The target is a bacterial MaoC/PaaZ C-terminal domain-containing protein.

Target sequence: MAELTVGPISRETLQEFASASGDPNPIHVDPAAARAAGMDDVIVHGMFSMAQLGRLLTKSFSQEAIRSFRVSFVAPVPVGAALTCRGRVVDDTKVVLTAALPDGTTVARGEALIDTQEGTRRNRVREG

Starting nanobody, numbered sequentially rather than by an antibody scheme: QVQLQESGGGLVQAGGSLRLSCAASGTISSNNTMGWYRQAPGKERELVASISSGGITKYADSVKGRFTISRDNAKNTVYLQMNSLKPEDTAVYYCAVLASEVGPILTMTMYWGQGTQVTVSS

Structure prediction before any mutation:
């Protein structure tokens, strides 16, 4: 599958995404709140990373073929970071995905279930 | 494994009404957001309406005042009442569920239905 590179992720991007997503948690938009929670600065929403992995999927698969899409958020993404999103097809029905920082740290792991048989007309040359 | 069963699409005259339903079967976390997206030919899929398990709703500007989303948490079913339909509402409508599992690691899962066609004739 193709690779997708995103960012650097700006504070403006985080503010726009927080407004659109409705996530009220201040650790995404207020540096002081992020520091009180033990981080150096505001962090990127998990749903932002999930959206980027979703964009990678739809470069290779139609939206209607994607039955489910699951992401585990395994490390925070700092503001200003870039993400490299990669995918690997495991079999006909499953894709595994990762998002990583430039230093190679994995920040999200994903799985998608793909229905490669949806809408497919089978060849029906059959003998009795 | 979660399956989404959509119903209620079809053909209707402009000014008419339709009610979409989507039932989620299988095991999903109680903390979820259900909703409807739509996609017209040649256009990107767009959010129409969503409703959280706590009842918080969002609507696209183009449907406010005409569409109403509701849910039955006991049945894991979401409904979209579509009134005053316009030809511009013609699209495939997709049910979606975003479920969150909060534990040592946060996991989110998005489930999609197969879509139901809504066609509004002038």
């Amino acid at each position: 599958m193709a690779e997708l590179t995103v960012g650097p992720i700006s504070r403006e991007t985080l503010q726009e995404f927080a407004s659109a997503s409705g996530d009220p948690n201040p650790i995404h938009v207020d540096p002081a709140a992020a520091r009180a929670a033990g981080m150096d600065d505001v962090i990127v929403h998990g749903m932002f990373s999930m959206a980027q992995l979703g964009r990678l999927l739809t470069k290779s698969f139609s939206q209607e073929a994607i039955r489910s899409f699951r992401v585990s958020f395994v490390a925070p993404v700092p503001v200003g970071a870039a993400l490299t999103c990669r995918g690997r097809v495991v079999d006909d029905t499953k894709v595994v995905l990762t998002a990583a920082l430039p230093d190679g740290t994995t920040v999200a792991r994903g799985e998608a279930l793909i229905d490669t048989q949806e809408g497919t007309r089978r060849n029906r040359v059959r003998e009795g | 494994q979660v399956q989404l069963q959509e119903s209620g699409g079809g053909l209707v005259q402009a000014g008419g009404s339709l009610r979409l339903s989507c039932a989620a079967s299988g095991t999903i976390s109680s903390n979820n957001t259900m909703g409807w997206y739509r996609q017209a030919p040649g256009k990107e899929r767009e959010l129409v309406a969503s409703i959280s398990s706590g009842g918080i709703t969002k609507y696209a500007d183009s449907v406010k005042g005409r569409f109403t989303i509701s849910r039955d948490n006991a049945k894991n079913t979401v409904y979209l009442q579509m009134n005053s339909l316009k030809p511009e509402d013609t699209a495939v409508y997709y049910c979606a569920v975003l479920a969150s599992e909060v534990g040592p690691i946060l996991t989110m899962t998005m489930y999609w239905g197969q879509g139901t066609q809504v066609t509004v004739s002038s």

Every structure and outcome here is computed, and none rests on a binding measurement.

## Mutant 1

Val102Arg changes a CDR3 residue that has no stable contact with the target. With this mutation the binder is predicted to bind more strongly, and the mutant becomes the template.

Arg102 forms a salt bridge with target Asp40 and lies against Ile43. The pose shifts, bringing binder Thr33 and Tyr37 onto target Ile27, and binder Leu47 onto target His28. Arginine probably suits this spot because it offers both a charge for the carboxylate and an aliphatic stem for the isoleucine.

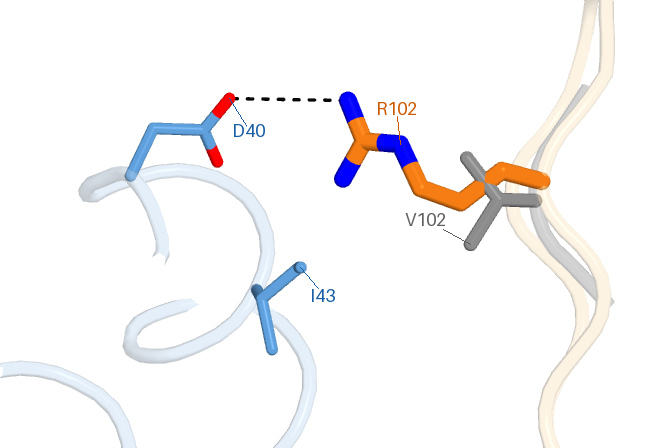
Val102Arg beside target Asp40 and Ile43, with the old binder laid onto the new pose (old side chain gray, new one orange, target residues blue). The close-ups each come from a single predicted structure, whose polar contacts are dashed; the discussion ignores those that don't recur across predictions.

## Mutant 2

In Gly35Pro + Leu98Phe + Thr109Ile, the glycine grazes target Ile27, the leucine rests on Pro26, Ile27 and Met50, and the threonine lies against Arg70. Against the template, the prediction is far worse.

Pro35 makes no lasting contact, Phe98 moves to target Val29, Met47 and Met50, and Ile109 stays on Arg70. The binder shifts and loses its Arg102 salt bridge. Proline may distort the nanobody's strand, or the larger ring may displace the binder; the mutant cannot separate these effects.

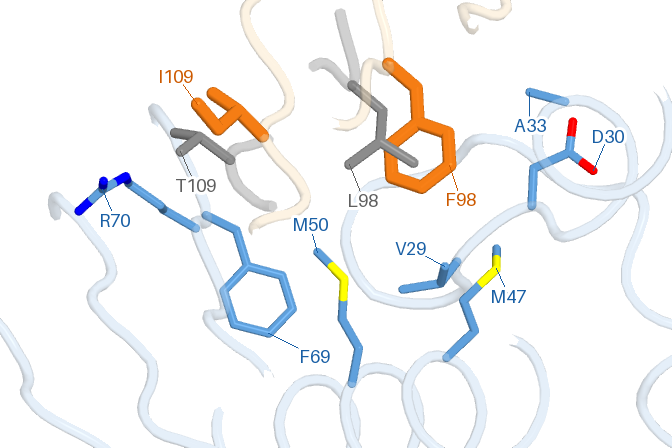
Leu98Phe and Thr109Ile with target Val29, Met47, Met50 and Arg70.

## Mutant 3

Thr107Gln + Thr109Asp replaces two CDR3 threonines that touch target Arg70, the first also hydrogen-bonding to Ser72. If the binder takes on these mutations, its predicted engagement is severely impaired.

There is no reliable pose to inspect. Both threonines sit in a stretch that pairs with the target's Arg67–Phe73 strand through backbone hydrogen bonds. Aspartate is a poor strand former, which might outweigh any attraction to Arg70, though glutamine could contribute too.

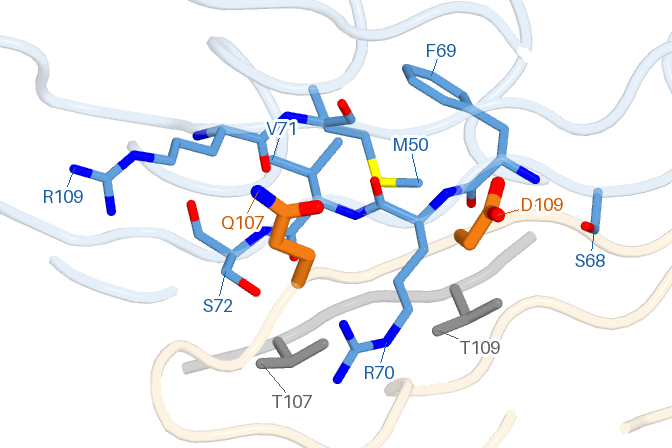
Thr107Gln and Thr109Asp laid onto the template's pose, near target Arg70 and Ser72.

## Mutant 4

Lys58His + Leu106Trp alters a CDR2 lysine lying on target His28 and a CDR3 leucine nestled against Val42, Ile43 and Phe73. Of mutant and template, the mutant is predicted to bind more weakly.

Trp106 keeps the leucine's contacts, including the backbone hydrogen bond to target Phe73, and adds Gly46. His58 only brushes target Asp30 and Ala33. As the pose shifts, binder Thr33 and Tyr37 leave Ile27 and Met108 leaves Gly46. The indole may crowd its neighbor, but losing the lysine could matter as much.

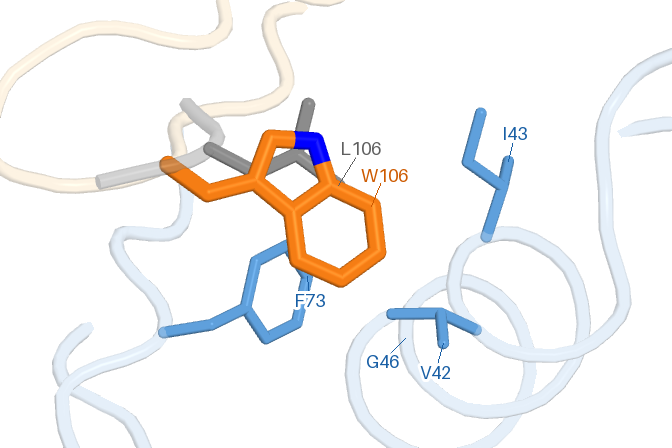
Leu106Trp among target Val42, Ile43, Gly46 and Phe73.

## Mutant 5

Thr107Val swaps a hydroxyl for a methyl on the residue that touches target Arg70 and hydrogen-bonds to Ser72. The binder carrying it is predicted to fall far short of the template.

No dependable pose emerges. The hydrogen bond may help settle this particular template, but valine has nearly the same shape and favors strands, so I would hesitate to draw a general rule.

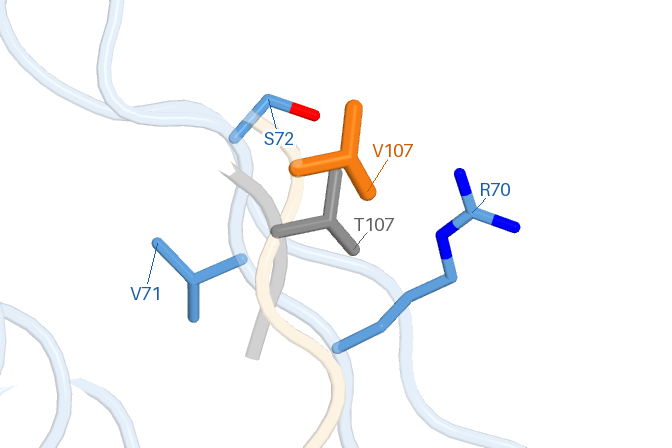
Thr107Val beside target Arg70, Val71 and Ser72.

## Mutant 6

Lys58Asn shortens the side chain that rests on target His28. Edited this way, the binder is expected to bind less strongly.

Asn58 hydrogen-bonds to target Asp30, while binder Ile56 reaches Ala36 and Trp112 reaches Ile27. However, binder Thr33, Tyr37 and Leu47 lose their hold on target Ile27 and His28. In this background, the new contacts apparently fail to repay that loss.

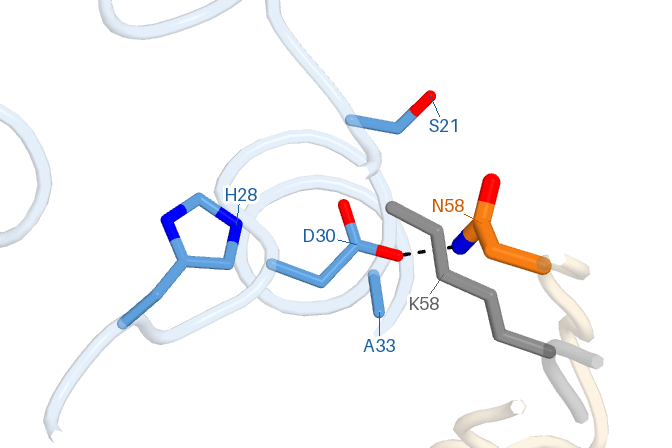
Lys58Asn with target Ser21, His28, Asp30 and Ala33.

## Mutant 7

Lys58Asn + Ala96Trp pairs the same change opposite target His28 with enlargement of an alanine that touches Ile27. The computed comparison with the template comes out far worse.

Asn58 now only skims target Asp30, and Trp96 finds no consistent partner. The binder moves, again losing contacts on Ile27 and His28. Since Lys58Asn alone costs less, the tryptophan likely adds the damage, perhaps by being too bulky for the base of CDR3.

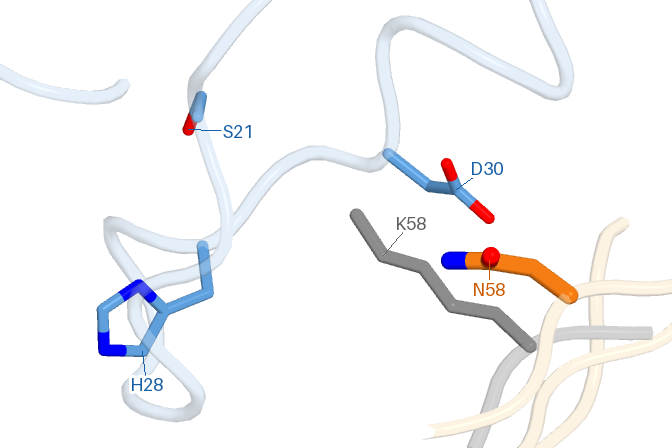
Lys58Asn near target Ser21, His28 and Asp30.

## Mutant 8

Gly35Leu + Arg102Glu + Thr109Ser changes the glycine near target Ile27, the arginine on Asp40 and Ile43, and the threonine on Arg70. With these mutations, engagement will likely be badly impaired.

The model cannot place the binder with confidence. Glutamate would face target Asp40 with a like charge, making repulsion an obvious suspect, but added bulk at 35 and lost branching at 109 may also count.

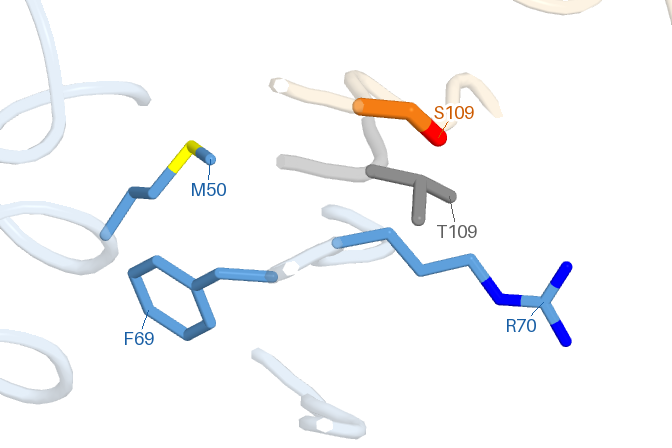
Thr109Ser with target Met50, Phe69 and Arg70.

## Mutant 9

Ser50Ala + Lys58His concerns two CDR2 residues at target His28, which the serine grazes and the lysine lies against. Set beside the template, this mutant is the weaker predicted binder.

Ala50 makes only glancing contact with target Asp30, and His58 with Ala20. In the shifted pose, binder Ile56 gains target Ala36 and Trp112 gains Ile27, but Thr33 and Tyr37 leave Ile27 and Met110 leaves Pro26. Neither replacement seems to supply a firm contact in exchange for the lysine's.

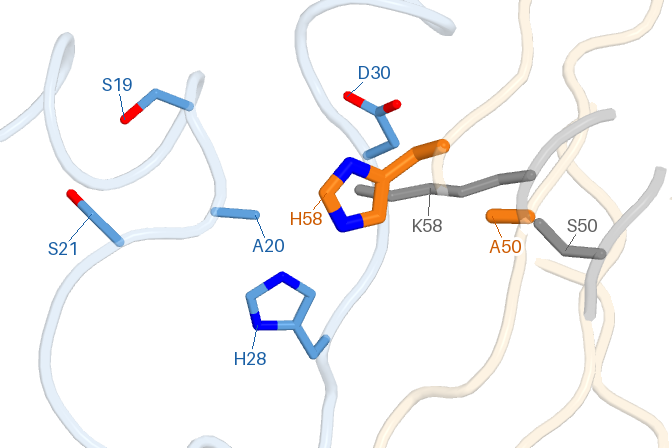
Ser50Ala and Lys58His near target Ala20, His28 and Asp30.

## Mutant 10

Asn31Ile changes a CDR1 residue with no persistent target contact. The mutant underperforms the template by a wide margin in the prediction.

It yields no trustworthy pose, and the contacts do not explain why. Asparagine might support the loop's conformation in a way that a branched hydrophobic residue cannot.

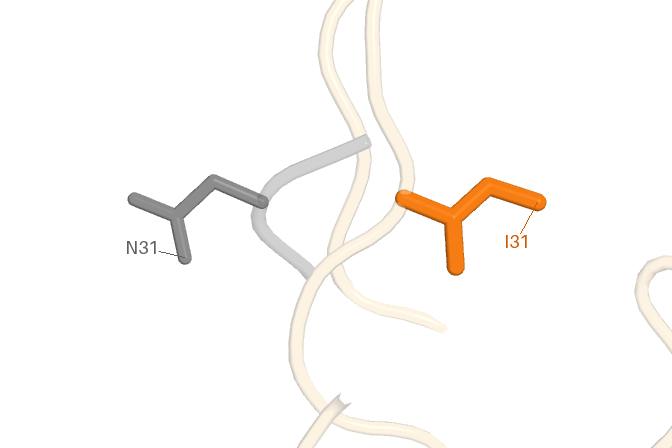
Asn31Ile laid onto the template's pose, with no target residue close enough to draw.

## Mutant 11

Leu98Met + Leu106Met replaces one leucine on target Pro26, Ile27 and Met50, and another on Val42, Ile43 and Phe73. So edited, the binder is predicted to bind much less strongly.

Met98 touches target Met47 and Met50, while Met106 keeps only the backbone hydrogen bond to Phe73. The pose shifts, and contacts on Ile27 and His28 fall away. Hydrophobicity alone seems insufficient, and leucine's compact branching may fit better than a flexible methionine at either site or both.

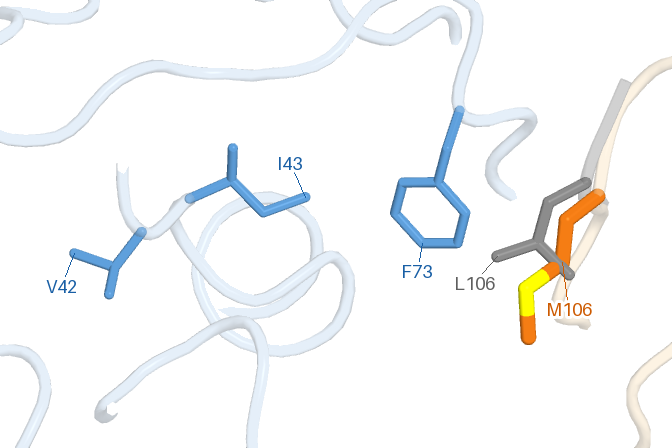
Leu106Met beside target Val42, Ile43 and Phe73.

## Mutant 12

Ile105Leu + Thr109Asp + Tyr111Phe runs along CDR3, where the isoleucine touches target Ser72 and Val74, the threonine Arg70, and the tyrosine Ser68. Relative to the template, the computed result is far worse.

No convincing pose is found. The changes at 105 and 111 are fairly conservative, and Thr109Asp also appears in mutant 3, so suspicion falls on aspartate in the paired strand, although it is never tested alone.

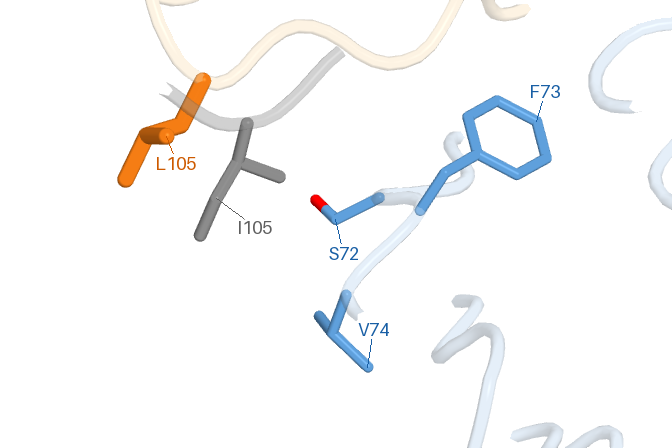
Ile105Leu laid onto the template's pose, by target Ser72, Phe73 and Val74.

## Mutant 13

In Leu98Gln + Met108Ala + Tyr111Asp, the leucine covers target Pro26, Ile27 and Met50, the methionine reaches Ile43, Gly46, Met47, Met50 and Phe73, and the tyrosine touches Ser68. Taking these on is expected to impair engagement greatly.

Gln98 only brushes target Met47. Ala108 retains Met50, Phe73 and the backbone hydrogen bond to Val71, but cannot reach the rest of the pocket. Asp111 hydrogen-bonds to Ser68, and the pose shifts. The likeliest cost is the lost nonpolar packing around the target's methionines.

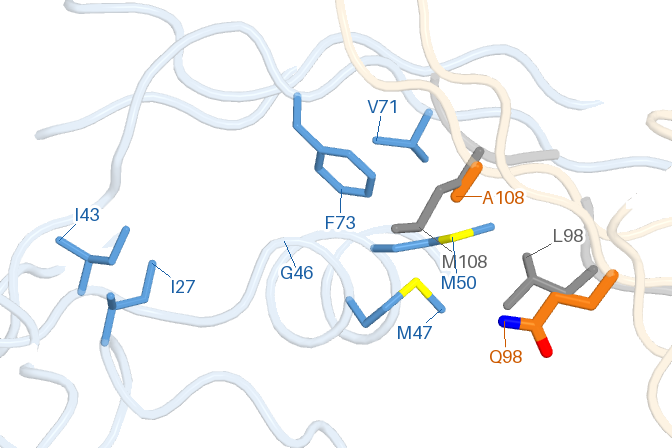
Leu98Gln and Met108Ala with target Ile27, Ile43, Met47, Met50 and Phe73.

## Mutant 14

Lys58Asn + Ser100Ile + Met110Leu changes the lysine on target His28, a serine with no regular partner, and a methionine on Pro26 and Ile27 whose backbone pairs with Phe69. Here the mutant is predicted to bind more tightly than the template, and takes its place.

Ile100 lands on target Ile43, Leu110 keeps Ile27 and the Phe69 pairing, and Asn58 lightly touches Asp30 and Arg35. In the shifted pose, binder Ser50 hydrogen-bonds to target Asp30 and Ile56 meets Ala36. Binder Thr33, Tyr37 and Leu47 lose their Ile27 and His28 contacts, so those are evidently dispensable. Because Lys58Asn alone is unfavorable, the gain probably involves Ile100, Leu110 or both.

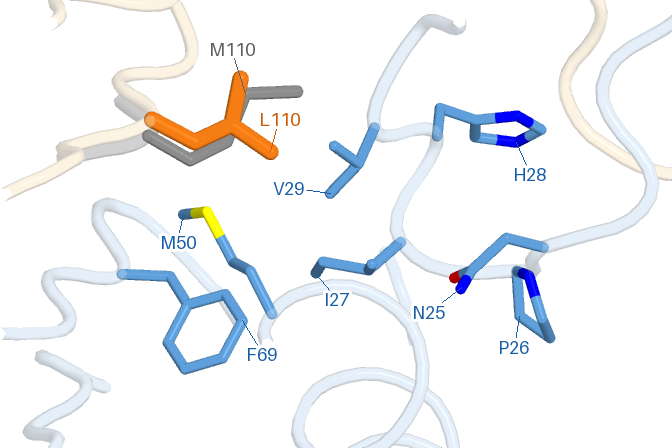
Met110Leu with target Pro26, Ile27, Met50 and Phe69.

## Mutant 15

Thr33Ile + Thr107Val replaces a CDR1 threonine that now grazes target Ala33, and the CDR3 threonine that touches Arg70 and hydrogen-bonds to Ser72. This binder is predicted to outbind the template and is carried forward.

Ile33 settles on target Ala34 and Met39, Val107 lies against Arg70 and Ser72, and binder Ile56 gains Ala37. Binder Ser50 loses its hydrogen bond, and Ile105 some packing. The new nonpolar contacts plausibly help, though neither mutation is isolated here. Given mutant 5, the effect of Val107 appears to depend on the surrounding sequence.

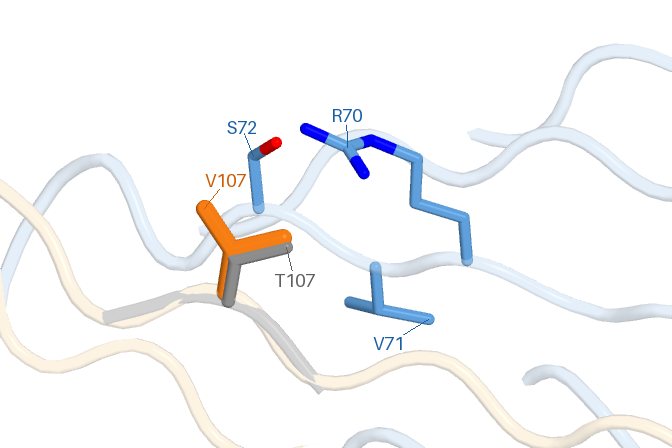
Thr107Val against target Arg70, Val71 and Ser72.

## Mutant 16

Val107Lys puts a long, charged side chain where valine touches target Arg70 and Ser72. With this mutation the binder is expected to bind about as strongly, and the template stays unchanged.

Lys107 keeps target Ser72 but leaves Arg70, while binder Ile105 regains Ser72. This side of the strand is probably open enough for lysine to turn its charge away from the arginine.

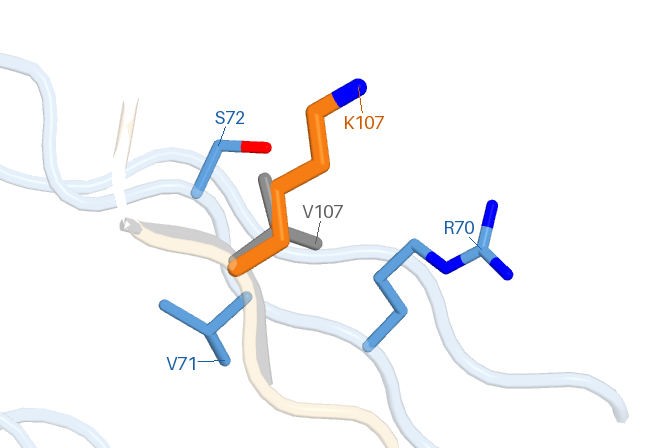
Val107Lys beside target Arg70, Val71 and Ser72.

## Mutant 17

Ser50Arg + Leu106Ala + Val107Ile changes a serine just touching target Ala33, the leucine on Val42, Ile43 and Phe73, and the valine on Arg70 and Ser72. Compared with the template, it is predicted to be far worse.

Arg50 contacts target Asp30 without a salt bridge, and Ile107 keeps the valine's partners. Ala106 preserves only the backbone hydrogen bond. Binder Ile33 also loses target Ala34 and Met39, and Ile100 loses Ile43. Emptying the leucine's site is a likely cause, though the bulky arginine may also push the binder away.

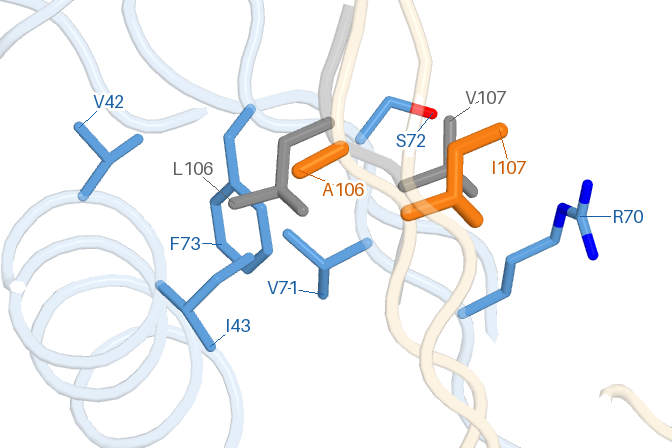
Leu106Ala and Val107Ile with target Val42, Ile43, Arg70, Ser72 and Phe73.

## What the target wants

The best design is mutant 15, which carries Thr33Ile + Lys58Asn + Ser100Ile + Val102Arg + Thr107Val + Met110Leu. It has a confidently modelled interface and is predicted to bind far better than the starting nanobody.

Final sequence: QVQLQESGGGLVQAGGSLRLSCAASGTISSNNIMGWYRQAPGKERELVASISSGGITNYADSVKGRFTISRDNAKNTVYLQMNSLKPEDTAVYYCAVLAIERGPILVMTLYWGQGTQVTVSS

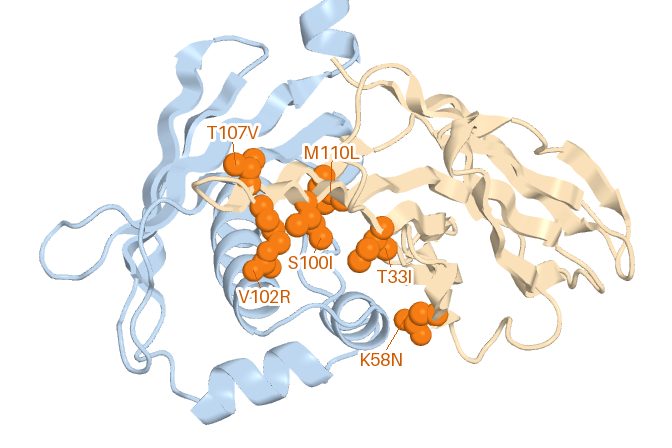
The final complex, with the target pale blue, the binder pale orange and side chains that differ from the start as orange spheres.

The predictions favor a CDR3 that extends the target's sheet, with the backbones of binder Leu106, Met108, Leu110 and Trp112 pairing with target Phe73, Val71, Phe69 and Arg67. Aliphatic side chains do most of the packing: Leu106 on target Val42, Ile43 and Phe73, Met108 in the pocket around Met47 and Met50, Leu98 on Met50, and Leu110 on Ile27. Binder Ile33, Ile56 and Ile100 extend this cover across target Ala34 to Ile43.

At the edges, the models favor complementary charges, with binder Arg102 facing target Asp40 and binder Glu101 facing target Arg70. Binder Thr109 is best left in place, whereas position 107 accepts valine or lysine in the later background.

The predictions argue against Asn31Ile and bulk at binder position 96. On the less certain evidence of combined mutations, they also disfavor acids at 102 or 109, replacing Gly35, Leu98 or Leu106, and trimming Met108.